# Minibinder mutations against a VOC family protein

The target was a VOC family protein from a Dehalococcoidia bacterium.

Target sequence: MIHYENIHHIAFVAADLQRGMEEVGEVYGVDWTTPRHLELPVRDARGDRSLKLSVVYSQQGPLFLEVLQAVPESVWALTPGSHLHHIGVHVDDVEAEISRLEGLGQAIEAAGIGPGGRLNSWAYLQSSQALRVEIMDISGREATAQWARGEIA

Starting binder: MSKEEFKEYLDFYTDVVYEALKERGVKSTKEEVREYLLKLFDEGKLLPEELFFGAVEVDVEDFKKFQ

Computed backbone of the complex, before any changes:
């Protein structure tokens, strides 16, 4: 279940990552991690595929900022008028939380996949009435925070 | 993550990295990629995204040095 103390980040999607980092960083007064360039197995409306993400987190927390390079034809596609994209929240059980949120009328936009096509650690859900939410398995919370603060590579 | 837990994902991530290298024009074999990922795990160099979010960073230059 979502709890406010487990909100990890507010995320932005930018047409150009470096410009997004500069613009968001100036507004909110944060410094960034070194960009990470990830291959991410994703299930969405287009099927199962690997997408390339480039991402930074603010070094400042406990509520982190995230900037992602836009990826066309995905959940990370640019939306005209705003960089604001989602909140990320850690939950104890991603599959159970998906079921709960779907029962409230939210819909999966994208999810992580792993071996055998199983759900792997995260999903994005959206409704017409709420900001997009990314739910993430809570087991990675400490490691992710350490990385954002520059305490691990 | 234990080495046993990591091995459950190893073939999957091997396939992801192998295809990413191929797309970038880097010649490899799945066995080379598998051994590379094991090396990174054993050295503690795998990042939180790779362990907790089902993502992998493909560092082409580091992989080429491993070959």

All structures and binding effects described here were predicted by computer, not measured at the bench.

## Helix 1 and its surroundings

F12W enlarged a residue in binder helix 1 that lay against target Pro41, Ile113, Gly114 and Pro115. The mutant ranked lower than the starting design. Tryptophan touched the same residues, so the extra bulk found no new partner, though the contacts did not explain the drop.

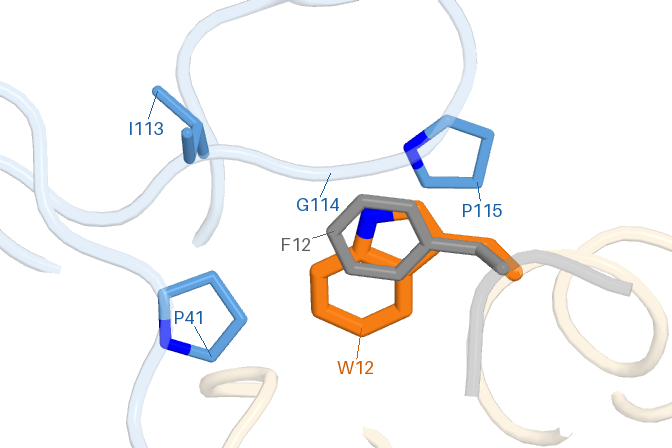
F12W beside target Pro41, Ile113, Gly114 and Pro115, with the old side chain gray, the new one orange and the target blue. Here and below, any dashes link polar atoms that lie close in one sampled model; the text follows the consensus of the predictions, so the two can differ.

F12H + L47V + E50M + A55G changed that phenylalanine again. In binder helix 3, Leu47 had no stable contact and Glu50 grazed target Arg36, while Ala55, in the following loop, rested on target Leu38. The predicted effect was positive, and this mutant became the incumbent. The pose shifted: His12 hydrogen-bonded to the target's Ile113 backbone, Met50 reached target Ile152, and binder Phe53 met target Trp147. Gly55 made only glancing contact. No single mutation could be credited.

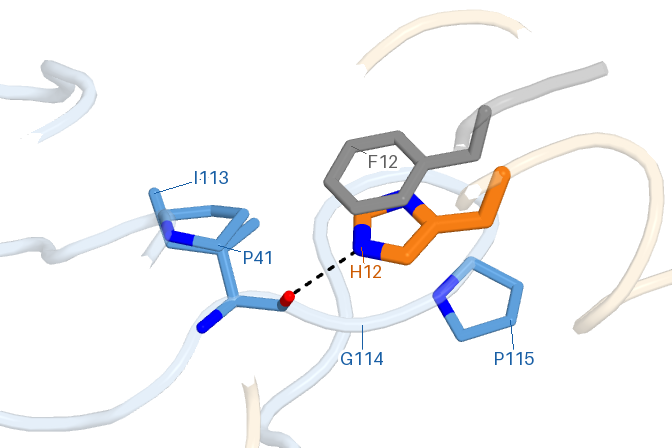
F12H with target Pro41, Ile113, Gly114 and Pro115.

In E8W + Y9I + E23Q + G55M, binder Glu8 and Tyr9 had both touched target Pro115, Glu8 and Glu23 had formed salt bridges to target Arg118 and Lys52 respectively, and Gly55 had skimmed target residues 38–41. The mutant scored far below the incumbent, with no reliable pose. Removing both charge pairs may have contributed, as may the bulk at 55.

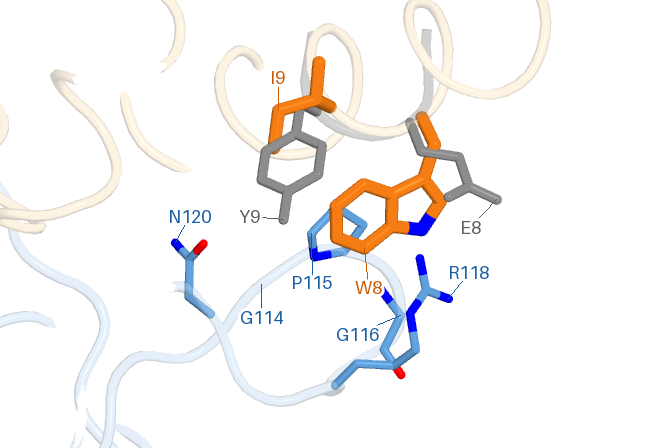
E8W and Y9I overlaid on the earlier pose, near target Pro115, Arg118 and Asn120.

H12F reverted the binder histidine that bonded to target Ile113's backbone and touched Gly114 and Pro115. It was predicted to be harmless, and the incumbent stayed. Phenylalanine traded the hydrogen bond for packing on target Pro41 and Ile113. Either ring seemed adequate, suggesting that histidine had not driven the earlier gain.

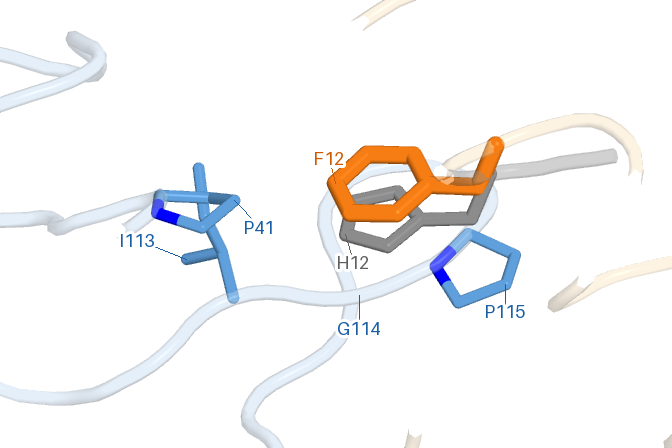
H12F with target Pro41, Ile113, Gly114 and Pro115.

H12F + A20S + E49I paired that reversion with changes to binder Ala20, which lay on target Glu39, and Glu49, which brushed target Ser139 and Ala143. This mutant ranked about level and was not kept. Ser20 hydrogen-bonded to Glu39, and Ile49 only grazed target Arg36 and Leu38. The new bond may merely have replaced bonds to water.

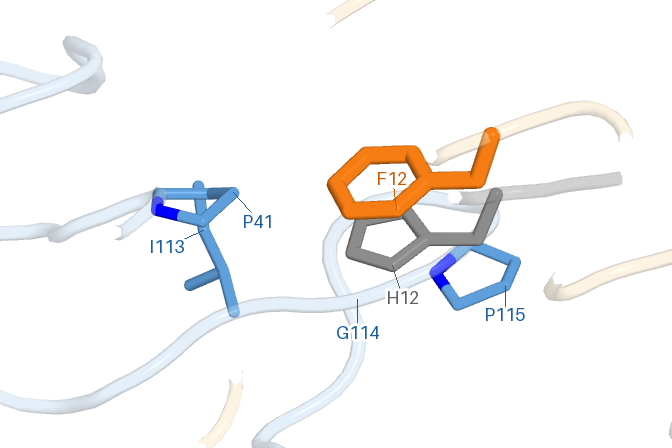
H12F in the triple mutant, against target Pro41, Ile113, Gly114 and Pro115.

## The strand carrying target Arg36 and Glu39

R24Q removed the salt bridge from binder helix 1 to target Glu39. The predicted effect was neutral, leaving the incumbent in place. Gln24 made no lasting contact, so this charge pair appeared dispensable.

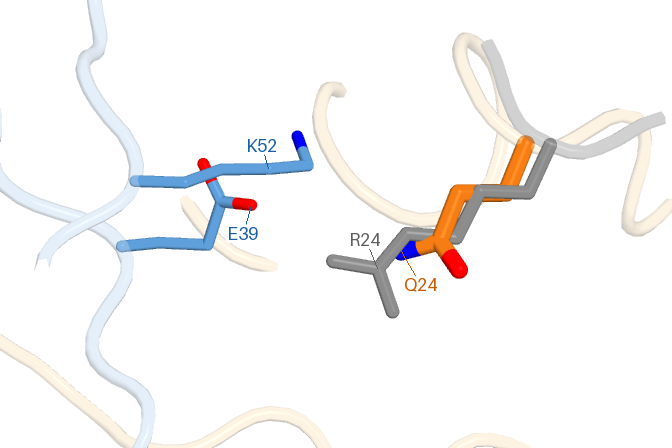
R24Q near target Glu39 and Lys52.

Y9K + R24K + E57Q altered binder Tyr9 on target Pro115, Arg24 opposite target Glu39, and loop residue Glu57, which paired with target Arg36 and bonded to the His37 backbone. The combination was computed to be strongly unfavorable, and no dependable pose emerged. Since Arg24 had seemed expendable, positions 9 and 57 were the likelier causes.

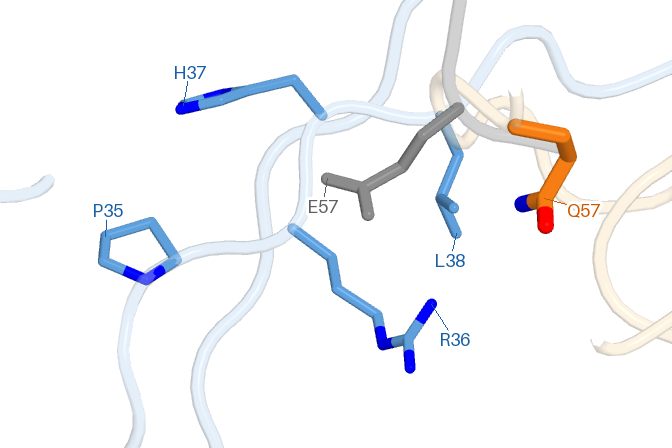
E57Q overlaid on the earlier pose, beside target Pro35, Arg36, His37 and Leu38.

E49W + M50I + E57Q changed binder Glu57 again, along with Glu49, barely in reach of the target, and Met50, which sat on target Ile152. The mutant scored above the incumbent and replaced it. Trp49 spread over target Arg36, Trp147, Ile152 and Ala153, while Ile50 only brushed target Asn120 and Ser121. Gln57 lost the salt bridge but kept the backbone bond. The broad indole ring plausibly supplied the gain, although it was not added alone.

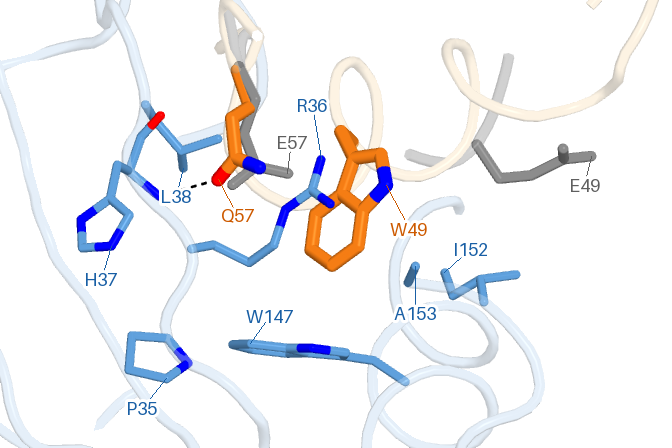
E57Q and E49W with target Arg36, His37, Trp147, Ile152 and Ala153.

## Helix 3 and the flanking contacts

Y9R + E23Y + I50A + L51D replaced binder Tyr9 on target Pro115, Glu23 opposite target Lys52, and Ile50 and Leu51, both lightly touching target Ser121. It ranked far lower and could not be placed with confidence. Swapping two hydrophobic side chains for charged ones may have been costly, but the effects could not be separated.

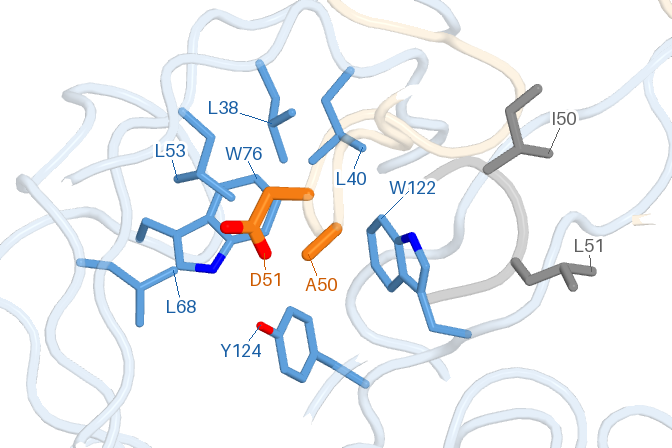
L51D and I50A overlaid on the earlier pose, with target Leu38, Leu40, Trp122 and Tyr124.

Y13H + P48A + W49E affected three binder contacts: Tyr13 touched target Pro41 and hydrogen-bonded to Asn120, Pro48 lay on target Ile152, and Trp49 covered the patch around target Arg36 and Trp147. The set was predicted to be harmful. His13 lost steady contact, Ala48 met Trp147, and Glu49 formed a salt bridge with Arg36. That charge pair apparently could not make up for the lost aromatic packing.

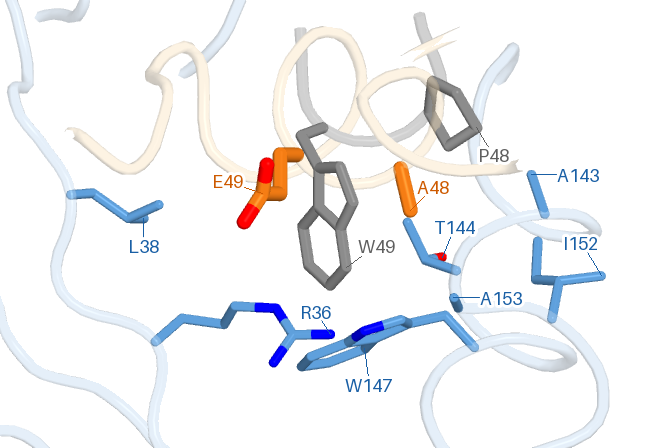
W49E and P48A with target Arg36, Leu38, Trp147 and Ile152.

Y9K, now alone, replaced the helix 1 tyrosine resting on target Pro115. The predicted effect was negative. Lysine still touched Pro115, but binder Glu8 lost both that proline and its bridge to target Arg118, and binder Tyr13 left target Pro41. The ring probably helped seat this stretch of helix, which could partly explain the earlier losses involving position 9.

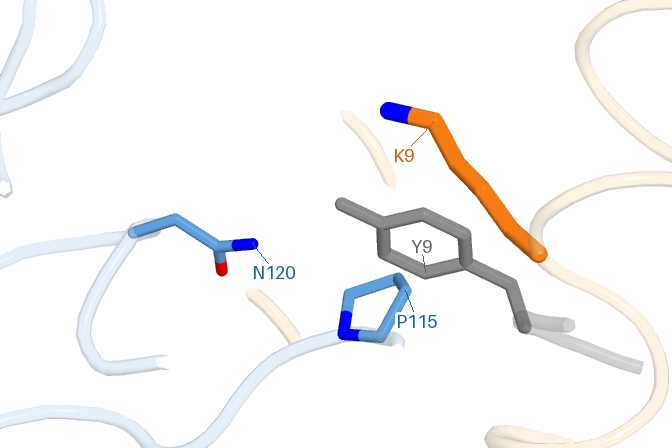
Y9K beside target Pro115 and Asn120.

G55V added a branched side chain where the binder loop skimmed target Leu38, Glu39 and Leu40. The mutant scored far below the incumbent. Val55 made a backbone hydrogen bond with Glu39, yet binder Glu8, Phe52 and Phe53 lost contacts with target Arg118, Ala143 and Tyr57, respectively. The loop probably had little room here, so that valine disturbed the wider fit.

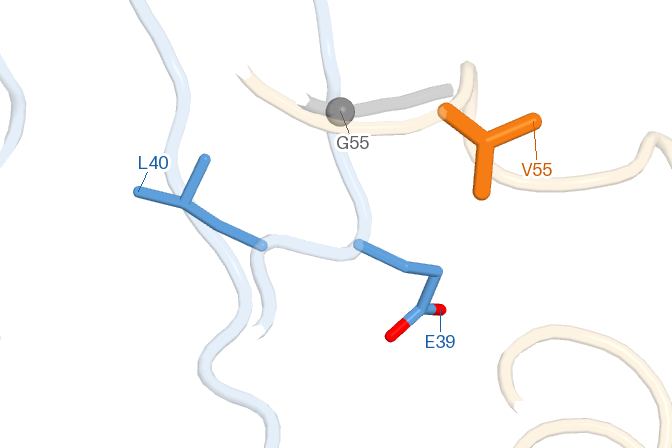
G55V next to target Glu39 and Leu40.

P48L replaced the helix 3 proline that touched target Ile152. It was computed to be favorable and became the incumbent. Leu48 lay along the target helix at Ala143, Thr144 and Trp147, and binder Phe52 and Phe53 picked up Ser139 and Thr144, though Phe52 left Ala143. The longer nonpolar side chain likely covered this surface better.

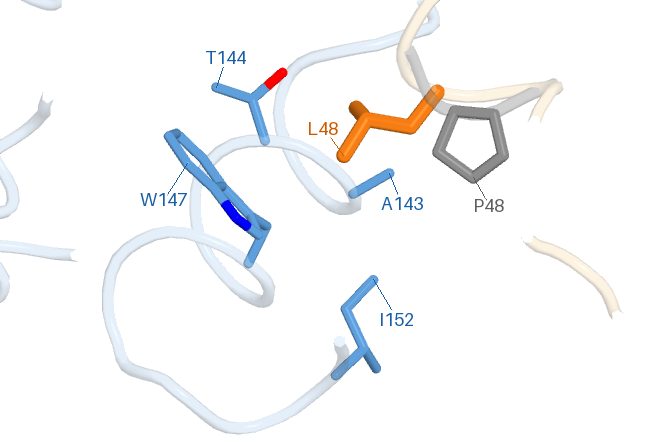
P48L with target Ala143, Thr144, Trp147 and Ile152.

W49Y shrank the binder ring that now spanned target Arg36, Leu38 and Trp147. This mutant ranked much lower. Tyrosine kept the first two partners and hydrogen-bonded to Arg36, but lost Trp147. Binder Phe52 also moved from target Ser139 and Gly140 toward His8, Tyr57 and Thr144. Tryptophan's breadth seemed necessary to bridge the target's strand and helix.

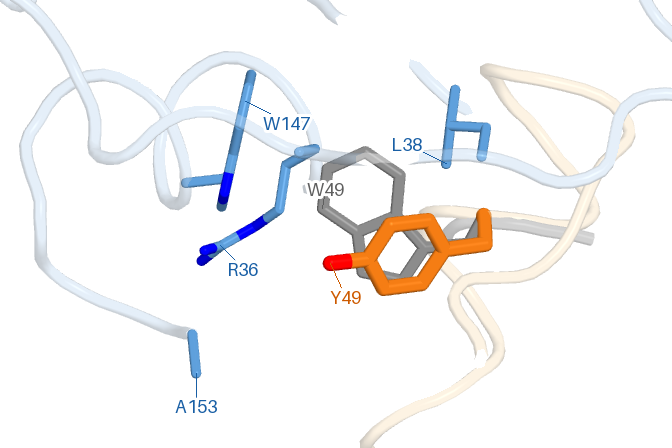
W49Y with target Arg36, Leu38, Trp147 and Ala153.

## Contacts around target Arg118 and Ser121

E8Q + A20L + G54L changed binder Glu8, paired with target Arg118, Ala20, set against target Glu39, and loop residue Gly54, whose backbone bonded to target Ser121. The predicted effect was strongly negative, with no trustworthy pose. Leucine may have crowded either small site, and the lost charge may have added to the damage.

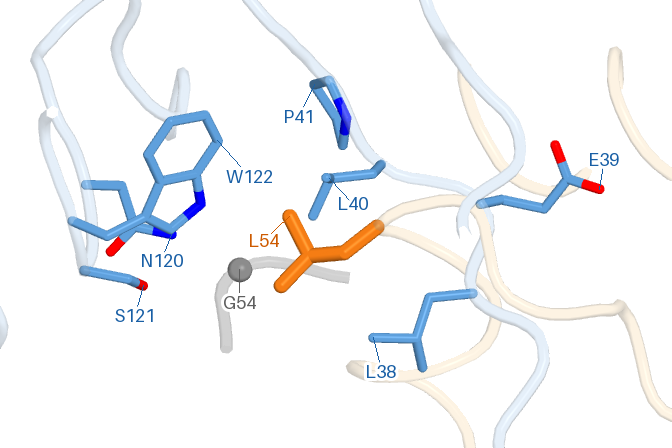
G54L overlaid on the earlier pose, among target Leu38, Leu40, Asn120, Ser121 and Trp122.

E8S shortened the binder glutamate that touched target Pro115 and paired with Arg118. It was predicted to be harmful. Serine kept the proline contact but not the salt bridge, while binder Leu48 and Gln57 lost target Thr144 and His37. Unlike the pair at binder position 24, this one appeared to help hold the pose.

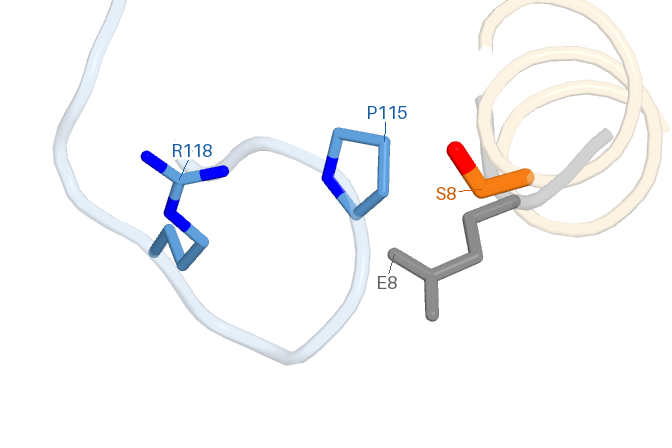
E8S with target Pro115 and Arg118.

## The assembled interface

The best design was the P48L mutant, carrying F12H + L47V + P48L + E49W + E50I + A55G + E57Q relative to the start. It ranked far higher than the starting binder, and its interface was predicted with confidence.

Final binder: MSKEEFKEYLDHYTDVVYEALKERGVKSTKEEVREYLLKLFDEGKLVLWILFFGGVQVDVEDFKKFQ

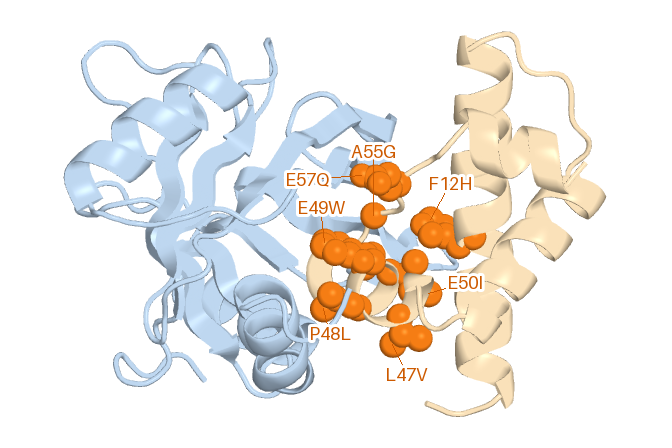
The final complex, with the target pale blue, the binder pale orange and the side chains that differ from the start as orange spheres.

The predictions favored broad nonpolar packing from binder helix 3: leucine at 48 along target Ala143, Thr144 and Trp147, and tryptophan at 49 linking target Arg36 and Leu38 to Trp147. Binder Phe52 and Phe53 also packed here but were never varied.

In binder helix 1, they favored glutamate at 8 for target Arg118, tyrosine at 9 on target Pro115, and histidine or phenylalanine at 12. Tyrosine at 13 looked useful, though it was never changed alone. The salt bridges from binder positions 24 and 57 seemed optional.

The binder loop made backbone bonds to target Ser121 and Glu39, and the predictions favored a small residue at 55 and, less certainly, glycine at 54. They argued against serine at 8, lysine at 9, tryptophan at 12, tyrosine at 49 and valine at 55.